A histidine in a loop between two helices marks the binding site on this target, an SRPBCC family protein from Myxococcota. Beside it lies a β-strand whose backbone is available for pairing.

Target sequence: MPALALATSELVRAANADFPAATTEVAATLPVRAHVAYEIFADTGETPRWLSVIQAAHVLERGVDGRPSRVSFRAAFERATIGYVLHYQYRPEELTVMWESSRAGSIRIDGEARFQPLSHRACLMTYRLTLELPVSGDWVERHYDGHAASAVVGDFREHLRRCL

Starting 84-residue minibinder: QDPIFIRHTFRYKGYTVTLNLKITDGSTNLEEVKAEYEAEIKQAVKETPDKDEDVLKPIEDALFAFLESFIEPLKEQKKKKKKK

Computed backbone of the complex, before any changes:
């Protein structure tokens, strides 16, 4: 079982907008070269095959490069199932996938996954998830699933281990 | 054993709080880890100048909820492992 290691925290004042936001950044070594990890992750319509919280995905649109540009997801969130649509962009020269949610949805999400070479057998995955939350700290306390980003990276890494 | 590094940043009403976590394989006292993070959160809030308690309390609560989201799954897995 993974163990939680000690970390430090900081509290600073910033003159930003009043809309609450949470950003989780995850870094992990993957047991495949960066290009392979990118290609598997970039097949975003296949996400339910490896990410346990995603119950279904449907590719709604594809870009001229053939990659999914809009994908509909149904996910488990706390004690409910939620649906949302992500708009994807791909930067294959940087081995980077980016996404953002539709403004019409009730949940505002954006994120980025990047795969940096370490060797011909390994890469560094960095994964960012930003969630803009509706209004109150009580809502944040009750509804924020703080391990969602780490679960994505963990499930993806385990998926890759099974493919070896 | 390959660790997973996590940086969690919460922003609300001009405040920003960052927690840094490292997940590794191995045994650990989850309650001691939780207590240490909780103490660090409380100290950071205490040290904030020009406090607005109506803002800082929800931030503190959100950070504790975030921490629970990592601890609770690990407790459940330990419980299942002990019963088996």
């Amino acid at each position: 079982m993974p163990a939680l290691a000690l970390a430090t925290s900081e509290l600073v004042r910033a003159a930003n907008a009043d809309f609450p936001a949470a950003t989780t950044e995850v870094a992990a070594t993957l047991p495949v070269r960066a290009h392979v990890a990118y290609e598997i992750f970039a097949d975003t319509g296949e996400t339910p095959r490896w990410l346990s919280v995603i119950q279904a995905a449907h590719v709604l649109e594809r870009g001229v490069d053939g990659r999914p540009s809009r994908v509909s997801f149904r996910a488990a969130f706390e004690r409910a199932t939620i649906g949302y649509v992500l708009h994807y962009q791909y930067r294959p020269e940087e081995l980077t996938v980016m996404w953002e949610s539709s403004r019409a949805g009730s949940i505002r999400i954006d994120g980025e996954a990047r795969f940096q070479p370490l060797s011909h057998r390994a890469c560094l995955m960095t994964y960012r998830l930003t969630l803009e939350l509706p209004v109150s700290g009580d809502w944040v306390e009750r509804h924020y699933d703080g391990h969602a980003a780490s679960a994505v990276v963990g499930d993806f890494r385990e998926h890759l281990r099974r493919c070896l | 054993q390959d660790p997973i590094f996590i940086r969690h940043t919460f922003r609300y009403k001009g405040y920003t709080v960052t927690l840094n976590l490292k997940i590794t394989d191995g045994s650990t006292n989850l309650e001691e880890v939780k207590a240490e993070y909780e103490a660090e959160i409380k100290q950071a809030v205490k040290e904030t100048p020009d406090k607005d308690e109506d803002v800082l309390k929800p931030i503190e609560d959100a950070l504790f909820a975030f921490l629970e989201s990592f601890i609770e799954p690990l407790k459940e897995q330990k419980k299942k492992k002990k019963k088996k």

The binder's first strand pairs with target residues Ala21 to Ala27, its second strand runs along the target's N-terminal segment, and its second helix lies across target Val140 to Ser150, including that histidine, His147. All structures and binding outcomes here are computer predictions, not measurements. Each variant is built on, and compared with, the best design so far, called the template.

Under A65P, the predicted affinity of the binder falls sharply. Ala65, in the second helix, packs against target Glu141, whereas the proline variant cannot be placed on the target with confidence. Proline has no amide hydrogen to donate and probably distorts this contact helix. Ala65 stays.

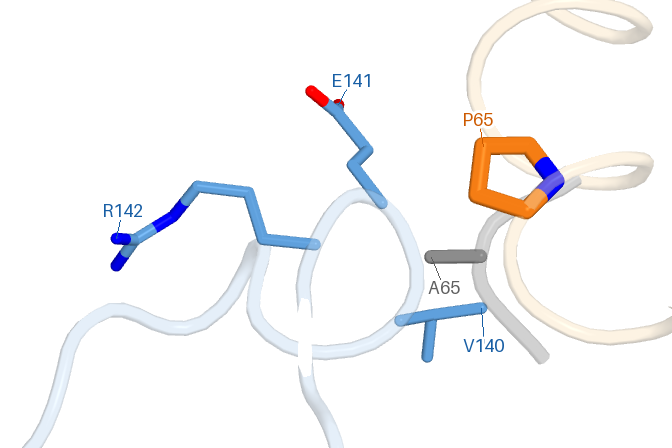
A65P near target Val140, Glu141 and Arg142, with the old side chain in gray, the new one in orange and target residues in blue. Here and below, any dashes link polar atoms that lie close in one sampled model; some don't hold up in repeat predictions, and the text doesn't count them.

When introduced into the binder, F10W/P49L is predicted to impair binding. Phe10, on the first strand, packs against target Ala22 and Val140, while Pro49 sits in a loop with no steady target contact. The variant has no reliable pose. The larger indole may crowd the space at position 10, but the loop substitution could also contribute. Neither is kept.

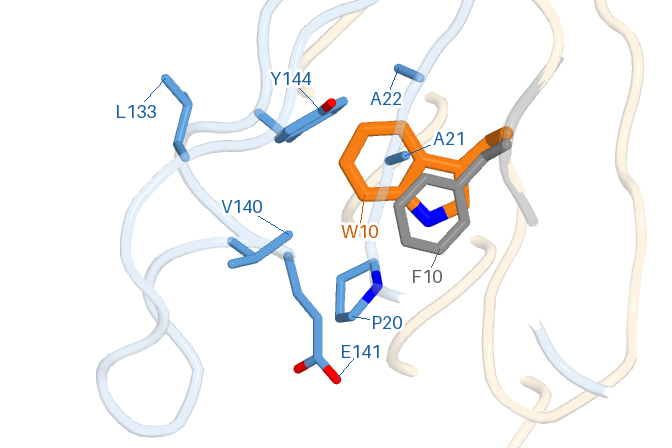
F10W among target Pro20, Ala22, Leu133, Val140 and Tyr144.

What L19A/N20S/I41Q does to predicted binding is weaken it. On the second strand, Leu19 packs against target Ser9 and Asn20 pairs with the backbone of target Thr8; Ile41, in the first helix, only grazes target Ser9. No dependable pose emerges for the variant. Removing hydrophobic bulk at 19 and 41 may loosen the fold supporting this strand, and the template is unchanged.

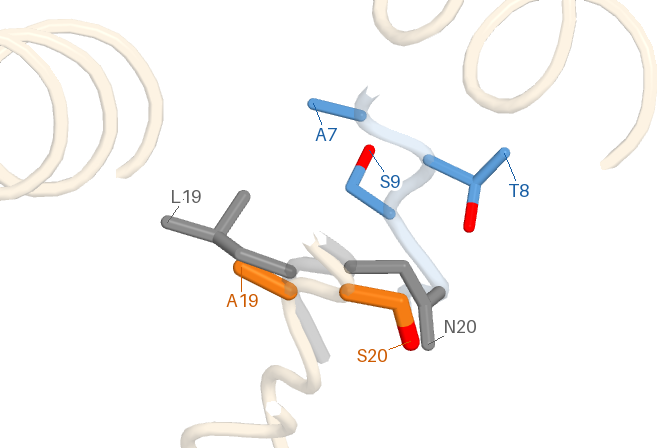
L19A and N20S beside target Ala7, Thr8 and Ser9.

Under D50S, the computed affinity barely moves. Asp50, in a loop, forms a salt bridge with target Arg13, and the neutral serine keeps no steady contact. The bridge appears to be worth little, as is common for ion pairs exposed to water. The template retains Asp50.

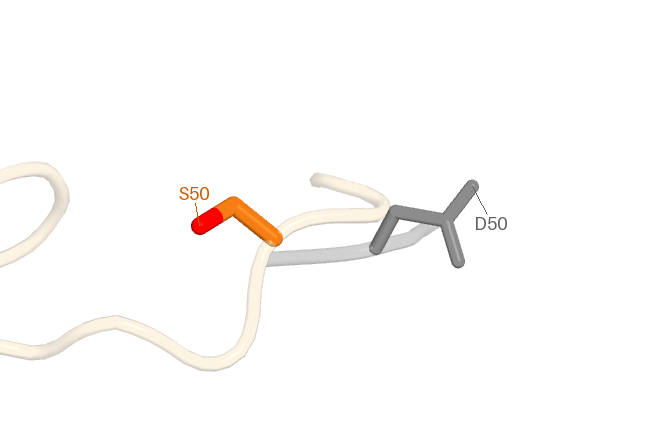
D50S, with the old binder laid onto the new pose and no target residue close enough to be drawn.

When introduced alone, P73Y improves predicted binding to the target. Pro73, in the second helix, hardly reaches target His147, but tyrosine packs against both His147 and Ala151. Binder Ser69 also gains a hydrogen bond to His147, while binder Ile4 and Tyr15 pick up packing on target Ala28 and Arg13, respectively. The aromatic ring plausibly covers surface that proline leaves open, and removing proline may also regularize the helix. This variant becomes the template.

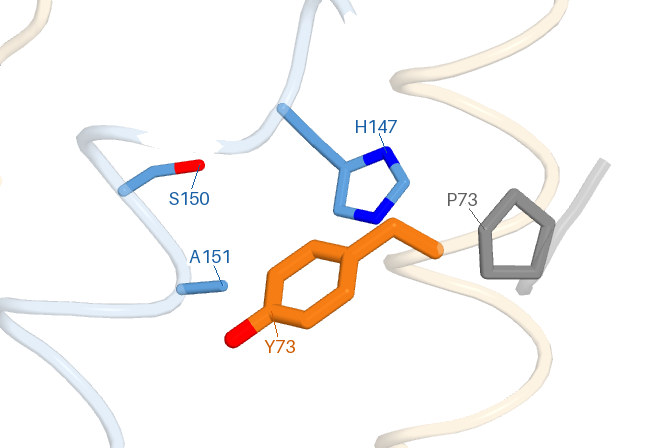
P73Y next to target His147, Ser150 and Ala151.

The expected effect of I6F/V17A is to weaken binding. Phe6, on the first strand, packs against the same target residues as isoleucine, Val26 and Ser150, so its extra bulk finds no new partner. On the second strand, Val17 packs against target Leu11, which alanine only brushes, although binder Val45 gains contact there. Both substitutions remove β-branched residues, which favor strands, and this may explain the loss. Both are dropped.

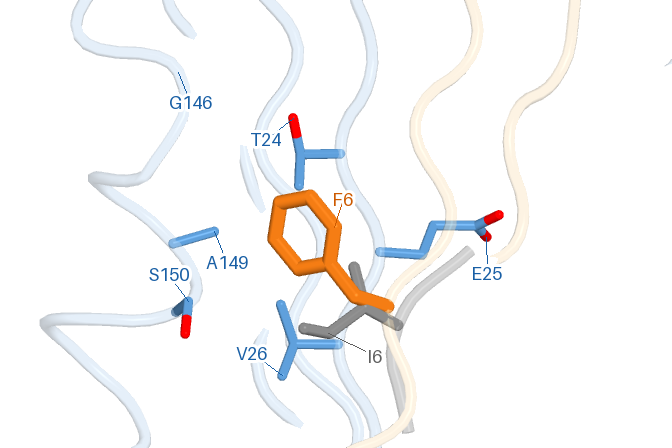
I6F near target Thr24, Val26, Ala149 and Ser150.

Under P58E/K84Q, the modelled affinity moves upward. Pro58, in the second helix, has no steady target contact, and glutamate only skims target Trp139 and Val140. At the C-terminus, glutamine replaces a lysine that lies close to the likewise positive target Arg162. Binder Phe70 gains packing on target Ser150, while Ile4 and Tyr12 lose theirs on target Ala28 and Pro20. Relief of charge repulsion and removal of another helical proline are both plausible causes, and the pair is carried forward together.

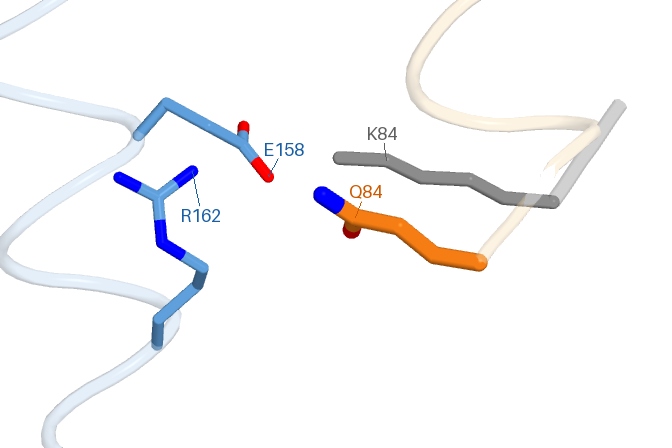
K84Q near target Glu158 and Arg162.

When introduced into the template, R11V/K13V/Y73M is predicted to impair binding severely. The valines make modest gains: Val11, on the first strand, packs against target Ala17, and the backbone of Val13, in the following loop, hydrogen bonds to target Asp18. In this template, however, Tyr73 packs against target His147 and Ala151 and forms hydrogen bonds with Ala151 and Asp155, and methionine keeps only the Ala151 packing. Losing the ring and its hydroxyl is a likely cause, though the valines cannot be excluded. The set is discarded.

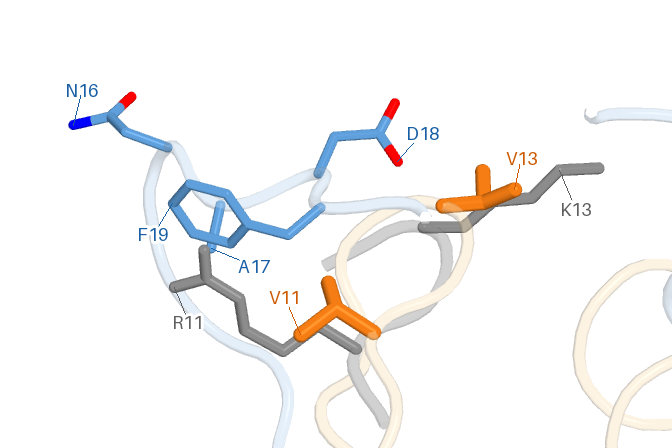
R11V and K13V beside target Asn16, Ala17, Asp18 and Phe19.

What S69L does to computed binding is weaken it. Ser69, in the second helix, nestles against target Tyr144 and His147, hydrogen bonding to the backbone of the former and the side chain of the latter. Leucine makes only glancing contact with this loop, and neighboring binder Phe70 loses its packing on target Ser150. A bulky side chain probably prevents the helix from approaching closely, so Ser69 remains.

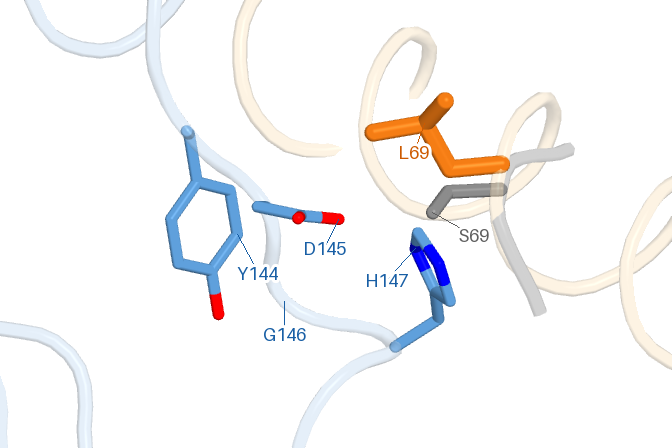
S69L against target Tyr144, Asp145, Gly146 and His147.

Under F5W/R7Y, the predicted affinity drops steeply. Both first-strand positions keep their backbone pairing, position 5 with target Ala27 and position 7 with target Glu25. Arg7, however, also packs against Glu25 and forms a salt bridge with it, and tyrosine does neither. The Phe70 contact with target Ser150 is lost as well. The charge pair across the strands may be important, although no variant separates it from the effect of Trp5. Neither substitution is adopted.

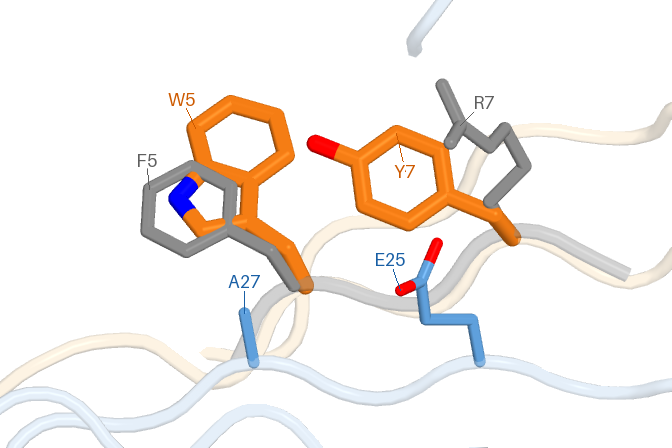
F5W and R7Y opposite target Glu25 and Ala27.

When introduced together, E40D/A65S impairs modelled binding. Glu40, in the first helix, packs against target Ala7 and hydrogen bonds to its backbone, whereas the shorter aspartate only grazes target Ser9. Position 65 exchanges packing on target Tyr144 for packing on Glu141. Lost reach may matter, and both new residues are poorer helix formers than those they replace. The template stays as it is.

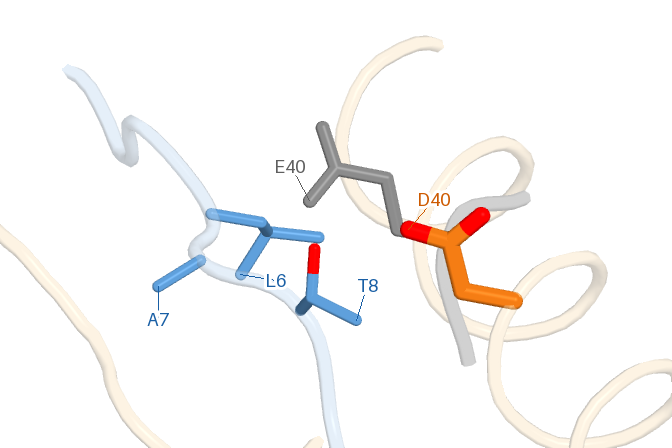
E40D near target Leu6, Ala7 and Thr8.

The predicted effect of F10I/Y15E/F70L is to strengthen binding, and the pose shifts. Phe10 packs against target Ala22, Trp139 and His143, while isoleucine keeps only Ala22. On the second strand, Glu15 gives up the tyrosine's packing and hydrogen bond with target Arg13. In the second helix, position 70 moves from target Ser150 to His147. Elsewhere, binder Ser69 gains a hydrogen bond to the His147 backbone, Tyr12 moves from target Trp139 to Pro20, and Ile6 leaves target Ser150. These contacts do not readily explain the gain, though smaller side chains may let the binder seat better. All three substitutions enter the template.

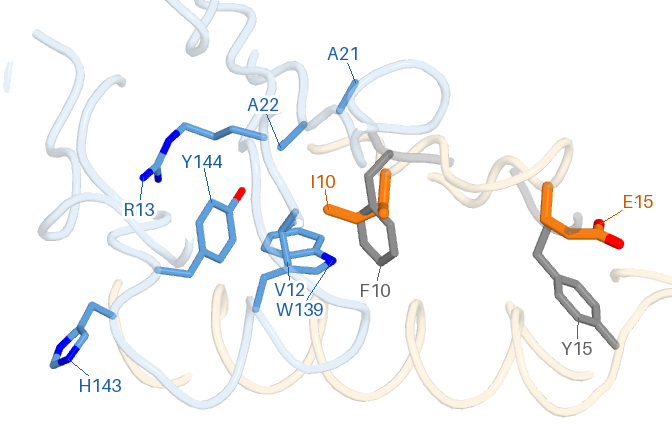
F10I and Y15E with target Arg13, Ala22, Trp139, His143 and Tyr144.

Under R11Q/A62I/E68D, the expected affinity is essentially unchanged. Gln11 preserves the backbone pairing with target Ala21, and position 68 has no steady target contact with either acid. In the second helix, Ala62 packs against target Trp139 and Val140, whereas isoleucine reaches Pro20, Leu133, Val140 and Tyr144. This broader hydrophobic contact brings no net benefit in this combination, and the substitutions are not retained.

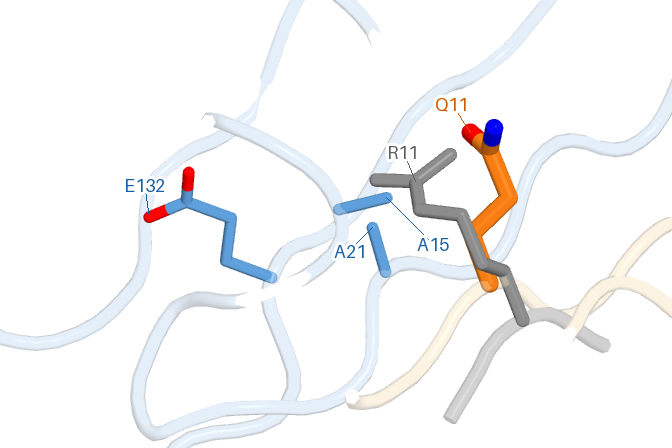
R11Q near target Ala15, Ala21 and Glu132.

When introduced into the template, F66I/S69E is computed to impair binding. In the second helix, Phe66 lies on target Gly146, whose lack of a side chain suits a flat ring, while isoleucine packs against Tyr144 instead. Glu69 loses the serine's hydrogen bonds to target His147 and brings a negative charge close to target Glu78 and Asp145. Binder His8 also loses its hydrogen bond to target Tyr144. Repulsion and added bulk at 69 are likely contributors, with the share of Ile66 unresolved. Both are set aside.

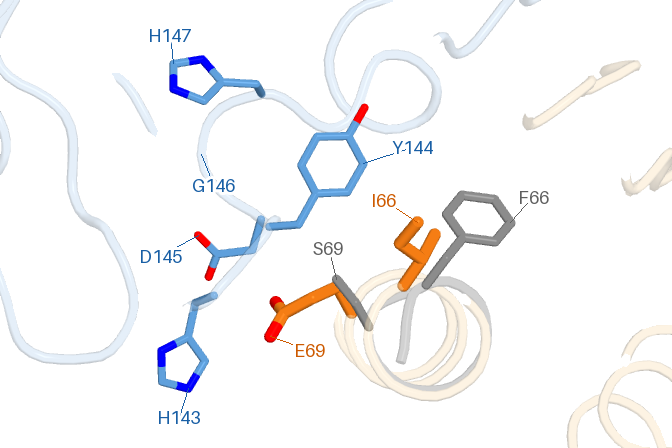
F66I and S69E along the target segment from His143 to His147.

What K81R does to predicted binding is leave it much as it is. Lysine and arginine, late in the second helix, both place a positive charge near target Arg161, so any repulsion presumably persists. Binder Ser69 loses its hydrogen bond to the target His147 backbone without evident cost. Lys81 is kept.

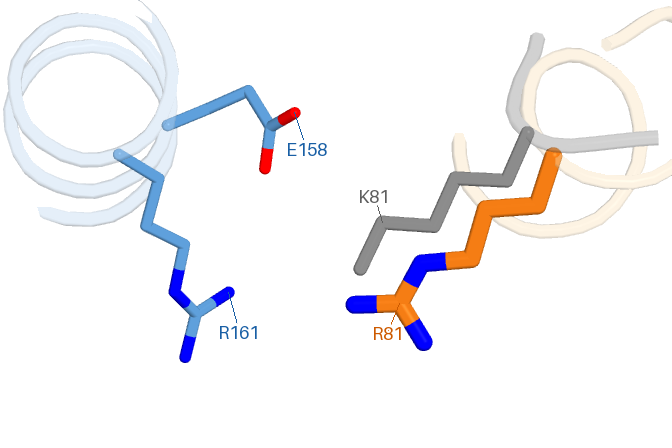
K81R near target Glu158 and Arg161.

Under I4L/S69G/L70F, the modelled affinity holds about level. Leu4, on the first strand, packs against target Arg157 as isoleucine does. Gly69 gives up the hydrogen bonds to target His147, while Phe70 keeps the His147 packing and adds Ser150. Binder Tyr12 and Glu58 gain contact with target Trp139, and Asp61 with target Val140. These gains may offset the lost bonds, or small size may matter more at 69 than the hydroxyl does. The template is not replaced.

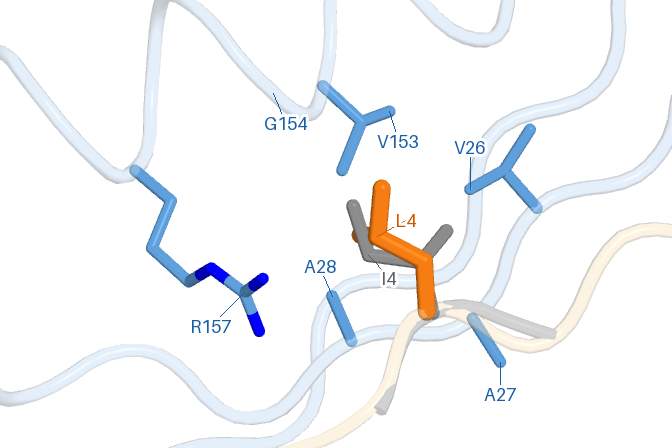
I4L among target Val26, Ala28, Val153 and Arg157.

The best design overall carries F10I/Y15E/P58E/F70L/P73Y/K84Q. It is predicted to bind far better than the starting design, and its interface is modelled with confidence.

Final sequence: QDPIFIRHTIRYKGETVTLNLKITDGSTNLEEVKAEYEAEIKQAVKETPDKDEDVLKEIEDALFAFLESLIEYLKEQKKKKKKQ

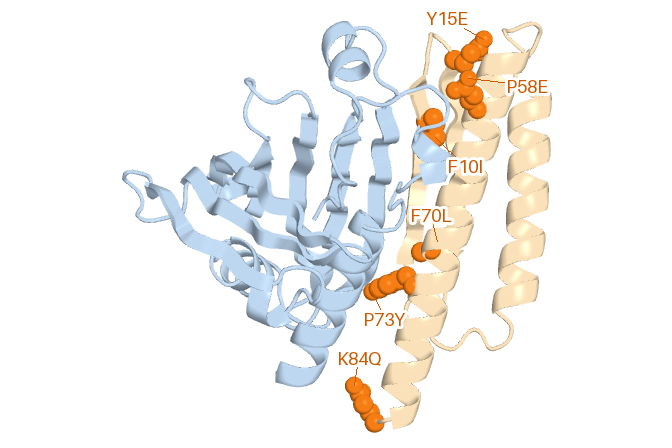
The whole final complex, with the target in pale blue, the binder in pale orange and side chains that differ from the start as orange spheres.

The predictions favor a binder that pairs one strand with the target and sets a helix against the His147 loop. On the strand, binder positions 5, 7, 9 and 11 supply backbone hydrogen bonds, with arginine at 7 opposite target Glu25. Medium-sized hydrophobic residues at 4, 6 and 10 meet target Arg157, Val26 and Ala22, and His8 hydrogen bonds to target Thr24 and Tyr144. On the helix, the best-supported choices are tyrosine at 73, which covers target His147 and Ala151 and hydrogen bonds to Asp155, and a small residue such as serine at 69. Alanine at 65, phenylalanine at 66 and leucine or phenylalanine at 70 complete this face. Near target Arg157, Arg161 and Arg162, the final model has salt bridges from binder Asp25 and a neutral residue at 84.

The predictions disfavor proline in the contact helix and bulky or acidic side chains at 69. With less certainty, because the substitutions come in groups, they also argue against larger aromatics on the pairing strand and against trimming the hydrophobic residues of the second strand.